Editing a minibinder against a cupin domain protein

The target is a cupin type-2 domain-containing protein from the Terrabacteria group.

Target sequence: MVEKTTSEPTHAVSIAAAIAALPGPFQQRELARANDSVVRLARLEGEFPWHHHDEDELFLCWDGTVRIELADRAPVPLAAGEMFVVEKGIRHRPVADSPAHVLLIERPETTQYGS

Starting minibinder sequence: SKEKEQLAYNLLMMLVNAKRDLRKGKMTEEEFEEFKEGVKKLFKYFGIEFSEERFQELIKKYLQ

This is the structural model for those sequences.
């Protein structure tokens, strides 16, 4: 017999509340999981280092502006409400000229610095 | 400041995690060095000092 765990979600997740709780730049917080994907919140400021992942990574700009700089291609600007998928293996860096918040949809094993 | 110390720690831990992937063969040495240079630019951007000694201490503490 499987008992209900205390980790089951019982309330909606507030992105605004999660942003308020972030302790500083480059911190990430897992907000939710669905299937094999996780939704993470991140605060970005400045030029994140060039990197790539072994998995696709979706960026959704929640507030502020971010551009996704890509190797050998034009950067992709993201305004609030816009999203872009960086496909696995593509070297990139997100750049925020002032603080911005993004949601990341990716696999749980994807790390902040790449894989 | 306390905020700057926390930021320095967070940036160094990004490097420690990258070093872990380097040791596991998931990242090349060239990719690691490029990533490290990018993190050092963030130290400069935020006006905090990068310490190689502290980075090596964290490697010893968190990598086996």
């Amino acid at each position: 017999m499987v008992e209900k765990t205390t980790s089951e979600p019982t309330h909606a997740v507030s992105i605004a509340a999660a942003i308020a709780a972030l302790p500083g730049p480059f911190q990430q917080r897992e907000l939710a999981r669905a299937n094999d994907s996780v939704v993470r919140l991140a605060r970005l400021e400045g030029e994140f280092p060039w990197h790539h992942h072994d998995e696709d990574e979706l960026f959704l700009c929640w507030d502020g502006t971010v551009r996704i700089e890509l190797a050998d291609r034009a950067p992709v600007p993201l305004a609030a409400g816009e999203m872009f998928v960086v496909e696995k293996g593509i070297r990139h860096r997100p750049v925020a000229d002032s603080p911005a918040h993004v949601l990341l949809i990716e696999r749980p094993e994807t790390t902040q610095y790449g894989s | 400041s306390k905020e700057k110390e926390q930021l320095a720690y967070n940036l160094l831990m990004m490097l420690v995690n990258a070093k872990r992937d380097l040791r596991k063969g998931k990242m090349t040495e060239e990719e690691f060095e490029e990533f490290k240079e990018g993190v050092k630019k963030l130290f400069k951007y935020f006006g905090i000092e990068f310490s190689e000694e502290r980075f090596q201490e964290l490697i010893k503490k968190y990598l086996q």

Every structure and outcome described here is computed, and none comes from a binding experiment.

What happens when L42K puts a lysine in the binder's second helix?

Result: The calculation strongly disfavors it, so the starting design remains the running best. Binder Leu42 rests against target Phe26, whereas the lysine candidate has no reliable predicted placement on the target. A charged side chain is probably a poor substitute for a hydrophobic one beside that ring.

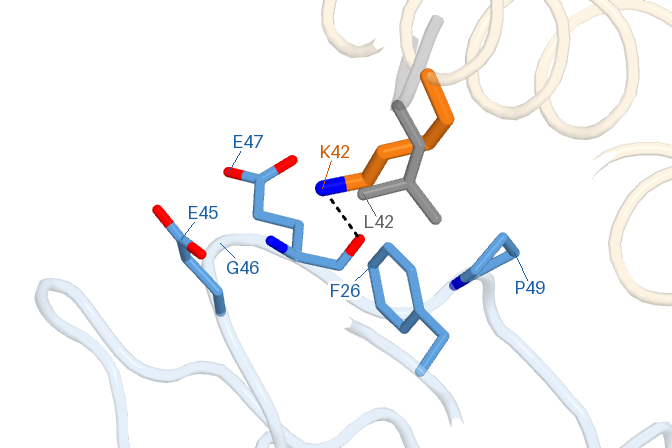
L42K, with the old side chain in gray, the new one in orange, and target Phe26, Glu45, Gly46, Glu47 and Pro49 in blue. These views use one predicted model apiece and draw its polar contacts as dashes; the text follows the consensus of the predictions, so the two can differ.

How does K4E, a charge reversal early in the first helix, fare?

Result: K4E is favored and joins the running best. Neither lysine nor glutamate here keeps hold of the target, although binder Leu42 gains contact with target Gly46. Glutamate often stabilizes the beginning of a helix, so the benefit may be indirect.

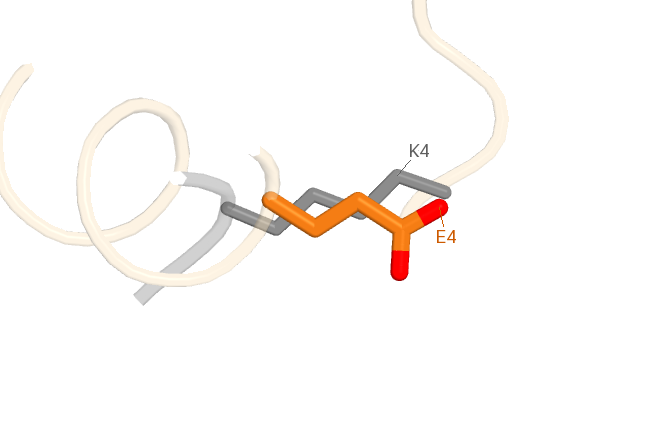
K4E, with no target residue near enough to draw.

What comes of pairing F35Y with L42F in the second helix?

Result: The pair is heavily disfavored and dropped. In the running best, Phe35 nestles among target Phe48, Pro49, His51 and Tyr113, while Leu42 meets target Phe26 and Gly46. With an added hydroxyl at one site and a ring at the other, no dependable complex emerges. Either edit could upset the fit.

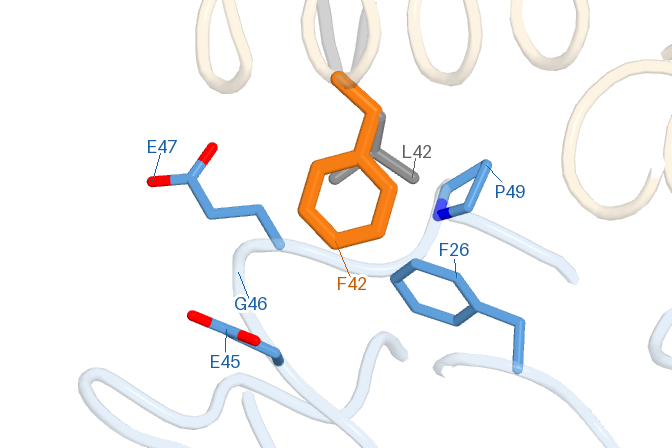
L42F laid onto the earlier design's pose, beside target Phe26, Glu45, Gly46, Glu47 and Pro49.

What do M13Y and D21N do in the first helix?

Result: This candidate is disfavored, and neither edit stays. Binder Met13 only grazes target Tyr113, and its replacement leans on target Ser115. Binder Asp21 hydrogen-bonds to target Thr111 and Tyr113, but Asn21 merely brushes the latter. A carboxylate may suit these hydroxyl-bearing residues better than an amide, though the two edits cannot be separated.

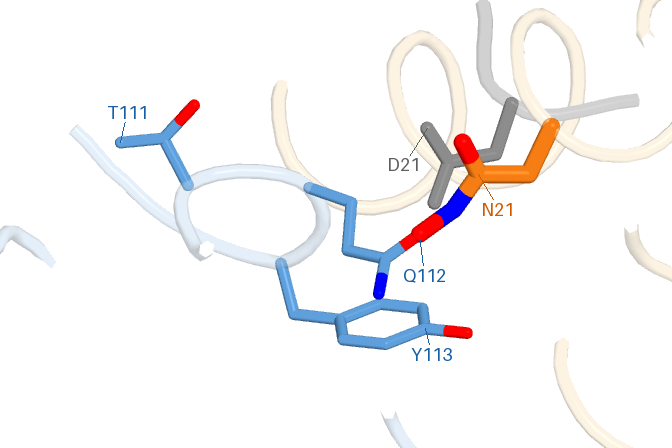
D21N beside target Thr111, Gln112 and Tyr113.

How do the second-helix edits L42Y and Y45H compare with the running best?

Result: The calculation disfavors them, and they are set aside. Binder Tyr42 spreads over target Phe26 and the stretch from Glu45 to Pro49, hydrogen-bonding to the backbone of Glu45 and Phe48. Binder His45 trades tyrosine's packing against target Glu45 and Gly46 for a hydrogen bond to Glu45. Elsewhere, binder Asn10 loses its bond to target Gln27, and binder Met27 and Phe35 part from target Tyr113 and Phe48, respectively. The local gains may come at the expense of the wider fit.

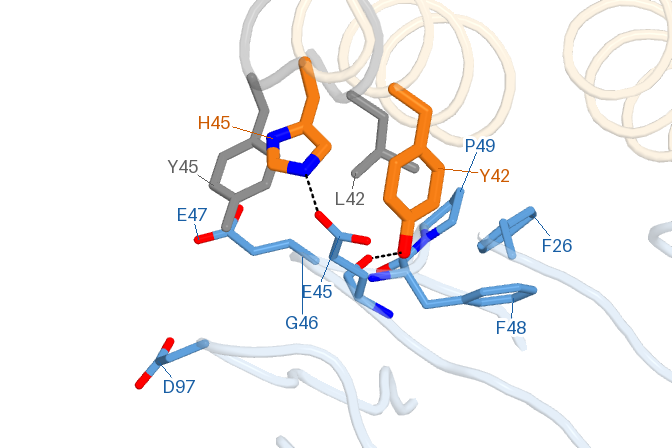
L42Y and Y45H with target Phe26, Glu45 through Pro49, and Asp97.

What follows from N17G in the first helix and G38S in the second?

Result: Strongly disfavored, this candidate is discarded. Binder Asn17 lies against target Tyr113 and hydrogen-bonds to the backbone of target Gln112 and Tyr113, while binder Gly38 skims target Pro49. The edited binder cannot be placed with confidence. Glycine gives up the bonding side chain and serine may crowd the proline, so either could contribute.

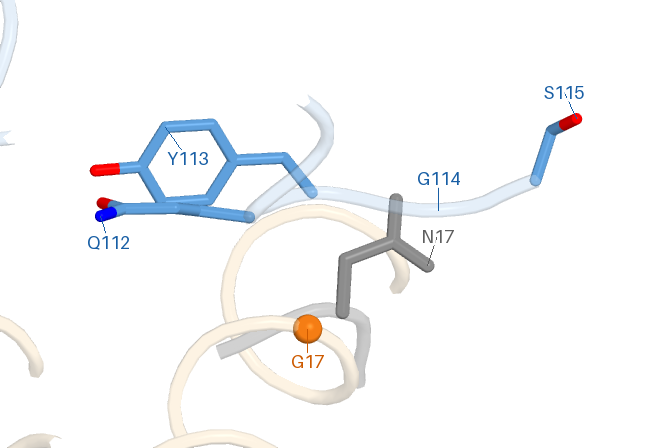
N17G near target Gln112, Tyr113, Gly114 and Ser115.

What if L11R in the first helix accompanies L42F?

Result: The combination is disfavored by a wide margin, and the running best stands. Both binder leucines touch target Phe26, and replacing them leaves no convincing docked arrangement. Arginine brings charge to a hydrophobic contact and phenylalanine adds bulk. L42F now appears in two strongly disfavored candidates, which is suggestive but does not isolate it.

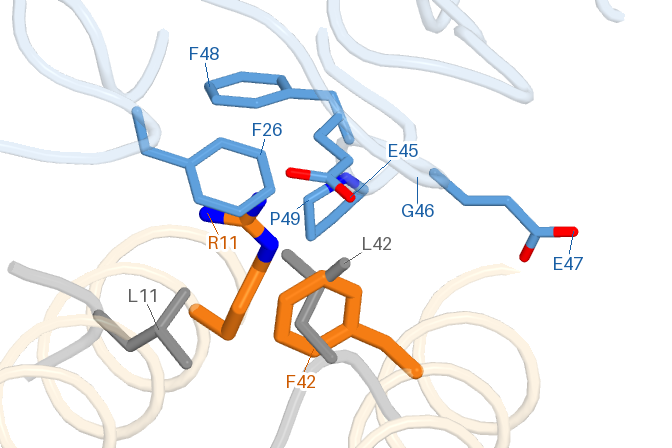
L42F and L11R with target Phe26 and Glu45 through Pro49.

How does M14Y, in the middle of the first helix, turn out?

Result: It is disfavored, so methionine stays. Binder Met14 fits among target Phe26, Phe48, Pro49 and Tyr113. Tyrosine keeps both phenylalanines, hydrogen-bonds to the Phe26 backbone and reaches target Gln112, but gives up Pro49 and Tyr113. Binder Asp21 also lets go of target Thr111. A flexible side chain seems to suit this ring-lined site better than a rigid one.

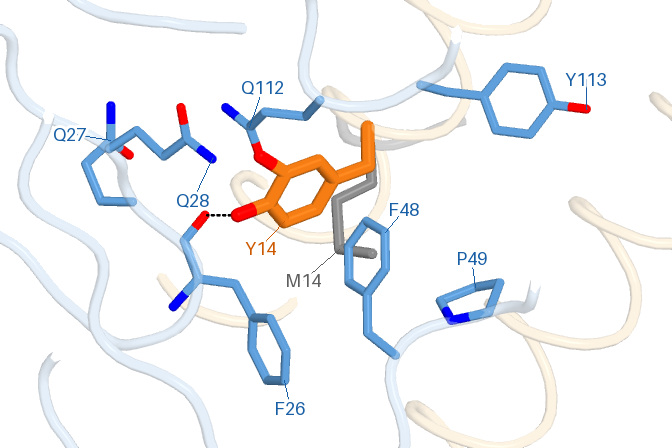
M14Y among target residues including Phe26, Phe48, Pro49, Gln112 and Tyr113.

What is the effect of M13R together with F46I, late in the second helix?

Result: The calculation heavily disfavors the pair, and neither is kept. Binder Arg13 lacks even methionine's light touch on target Tyr113. Binder Phe46 meets target Phe26 and Glu45, but isoleucine reaches only Phe26. Binder Met14 also loses target Pro49, and binder Leu42 loses target Gly46. Removing the ring may loosen the patch, though arginine could share responsibility.

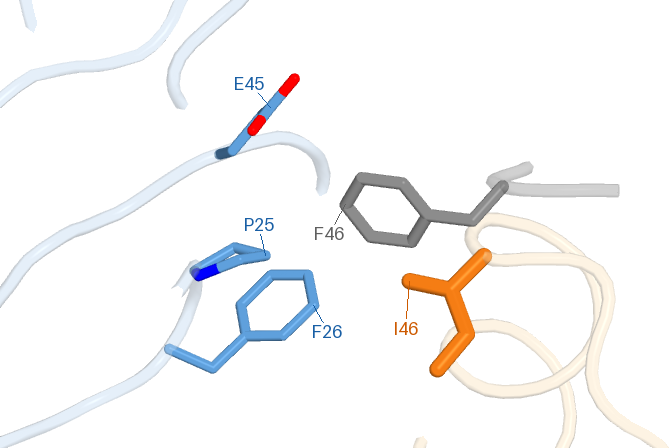
F46I beside target Pro25, Phe26 and Glu45.

What about two new aromatic rings, N10Y in the first helix and E31W in the second?

Result: They are strongly disfavored and left behind. Binder Asn10 hydrogen-bonds to target Gln27 and the Pro25 backbone; tyrosine instead bonds to the target's Phe26 backbone and lies against Phe26 and Gln27. Binder Glu31 scarcely reaches target His52 and Arg91, whereas tryptophan presses on target His51, His52 and Ser115. Meanwhile binder Met14 loses target Pro49, and binder Asp21 loses target Thr111. The added bulk may shift the binder away from its existing contacts.

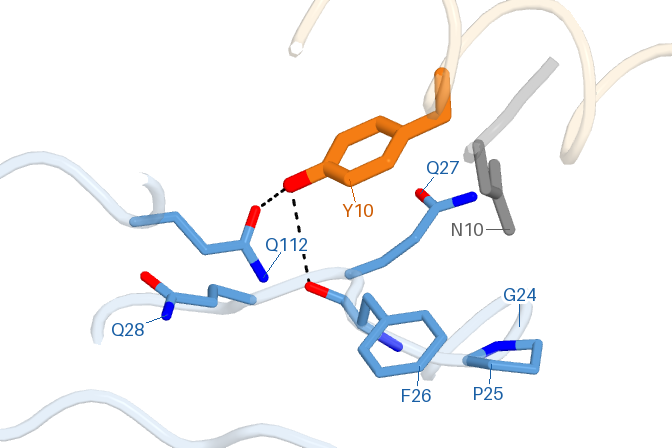
N10Y with target Gly24 through Gln28, and Gln112.

Where do L7V in the first helix and Y45K in the second lead?

Result: The calculation favors this candidate, and both edits join K4E in the running best. Binder Val7 retains leucine's contact with target Pro25, and binder Lys45 retains tyrosine's contacts with target Glu45 and Gly46. Binder Gln6 now rests on target Pro23, and binder Asn10 on target Phe26. Valine may let the helix settle closer, and lysine may complement the glutamate's charge, although no salt bridge appears. Neither edit can be credited alone.

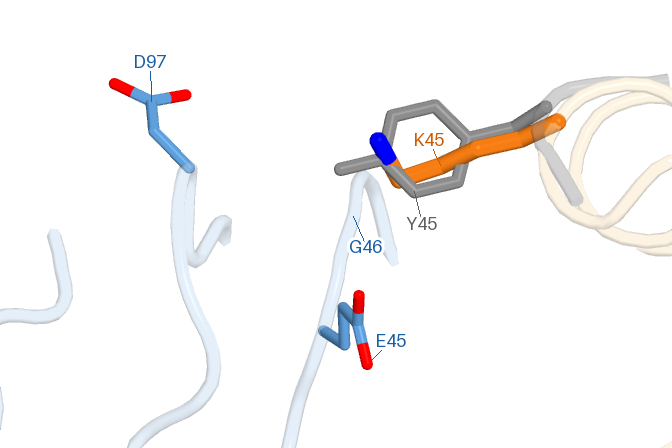
Y45K near target Glu45, Gly46 and Asp97.

What does lengthening a first-helix side chain with A18M do?

Result: A18M is disfavored, and alanine remains. Both side chains sit against target Tyr113, so the contacts do not explain the difference. The extra length finds no new partner.

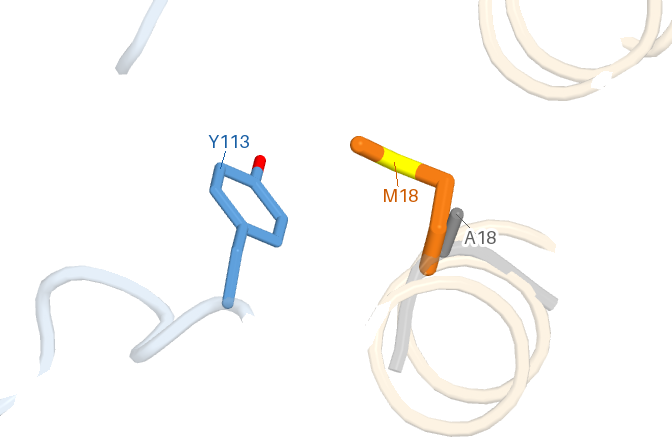
A18M beside target Tyr113.

How does N17G behave alongside K19Q, also in the first helix?

Result: The calculation is essentially indifferent, and the running best is unchanged. Binder Asn17's packing against target Tyr113 gives way to glancing contact with target Thr111 and Tyr113. Binder position 19 has no lasting target contact either way. This casts suspicion on G38S in the earlier pairing, although the surrounding design has changed too.

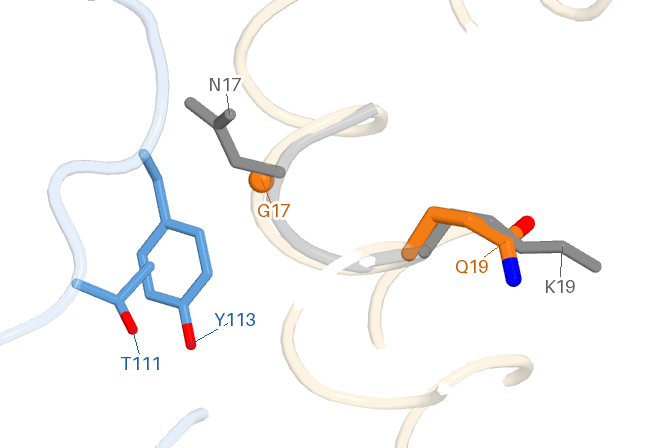
N17G and K19Q with target Thr111 and Tyr113.

What happens when F35I and F46N replace two second-helix rings?

Result: The candidate is sharply disfavored and not adopted. Binder Phe35 contacts target Phe48, Pro49, His51 and Tyr113, and binder Phe46 contacts target Pro25, Phe26 and Glu45. Without them, the predicted placement becomes unreliable. A smaller branched side chain and a polar amide probably cannot cover these ring-rich surfaces, but their separate costs are unknown.

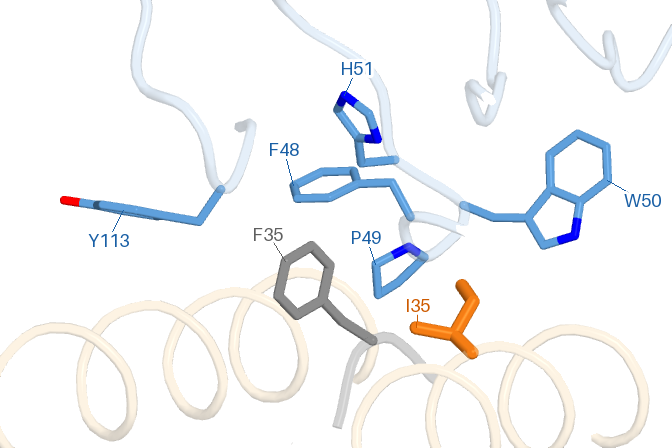
F35I among target Phe48, Pro49, Trp50, His51 and Tyr113.

How does V7A fare with Q56E in the third helix?

Result: The calculation disfavors the pair, so neither carries forward. Binder Ala7 still touches target Pro25, as valine does, but binder Phe46 loses that proline. Binder position 56 has no steady partner on the target before or after. Alanine may be too small to support the packing around Pro25.

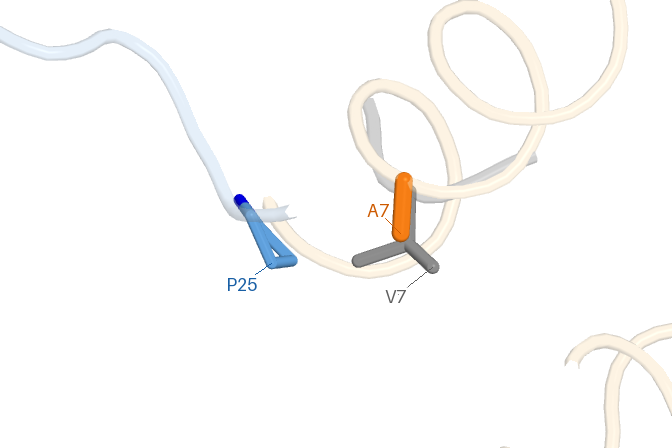
V7A beside target Pro25.

And what if V7A comes with the loop edit I48L?

Result: This too is disfavored, and the running best holds. Binder Ala7 touches target Phe26 as well as Pro25, and neither residue at binder position 48 steadily engages the target. Binder Gln6, Met14 and Phe46 lose target Pro23, Phe26 and Pro25, respectively. Both V7A candidates lose that last contact, which points toward alanine without proving it responsible.

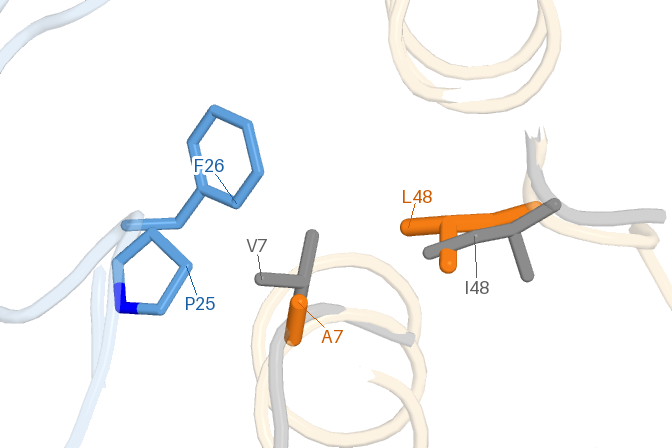
V7A and I48L with target Pro25 and Phe26.

What do L15N in the first helix and F50Y in a loop bring?

Result: They are favored and become part of the running best. Neither position holds a target contact before or after. Elsewhere, binder Gln6 gains a hydrogen bond to target Gln27, binder Met13 settles on target Ser115, and the backbones of binder Met14 and target Tyr113 form a hydrogen bond. Binder Asn10 leaves target Phe26. The more polar side chains may adjust how the helices sit, but the cause is uncertain.

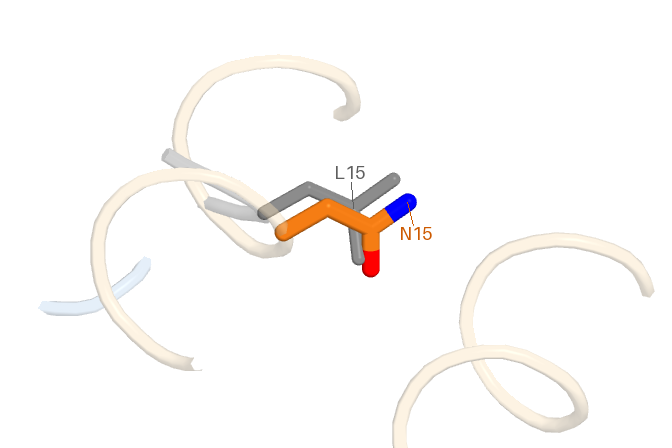
L15N, with no target residue close enough to show.

The best design overall carries K4E, L7V, L15N, Y45K and F50Y. The calculation strongly favors it over the start and predicts its interface with confidence.

Final sequence: SKEEEQVAYNLLMMNVNAKRDLRKGKMTEEEFEEFKEGVKKLFKKFGIEYSEERFQELIKKYLQ

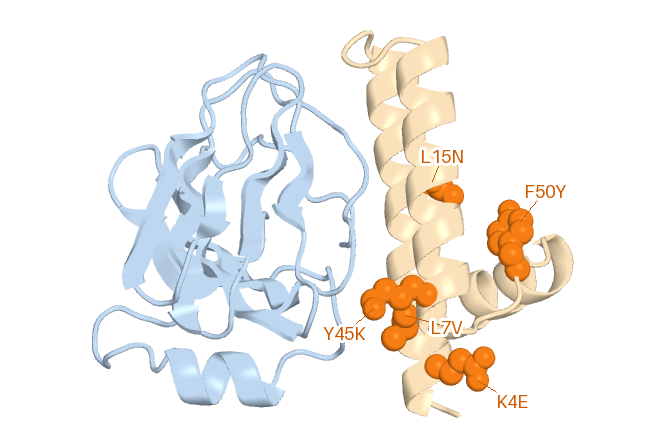
The final complex, with the target in pale blue, the binder in pale orange, and side chains that differ from the start as orange spheres.

What, then, does this target want from a binder?

The predictions favor two helices presenting a hydrophobic face to the target's loops. Binder Leu11, Met14, Leu42 and Phe46 gather around target Phe26, while binder Met14 and Phe35 cover target Pro49 and Tyr113. The preferred binder side chains are leucine at 11 and 42, flexible methionine at 14, phenylalanine at 35 and 46, small alanine at 18, and valine at 7 against target Pro25. Several of these preferences rest only on paired edits.

Around that face, the favored model uses polar residues. Binder Gln6 and Asn10 hydrogen-bond to target Gln27 and the Pro25 backbone, respectively, and binder Asp21 to target Thr111 and Tyr113. Binder Glu31 and Glu34 form salt bridges with target Arg91, and binder Lys41 forms one with target Glu47, despite lying near the target's like-charged Arg93. Binder Lys45 rests beside target Glu45.

The predictions argue against putting charge into the packing around target Phe26, removing the two phenylalanine rings together, or adding bulk that wins local contacts while displacing others. They also favor attention to positions off the interface, since two favored candidates change only residues with no steady target contact.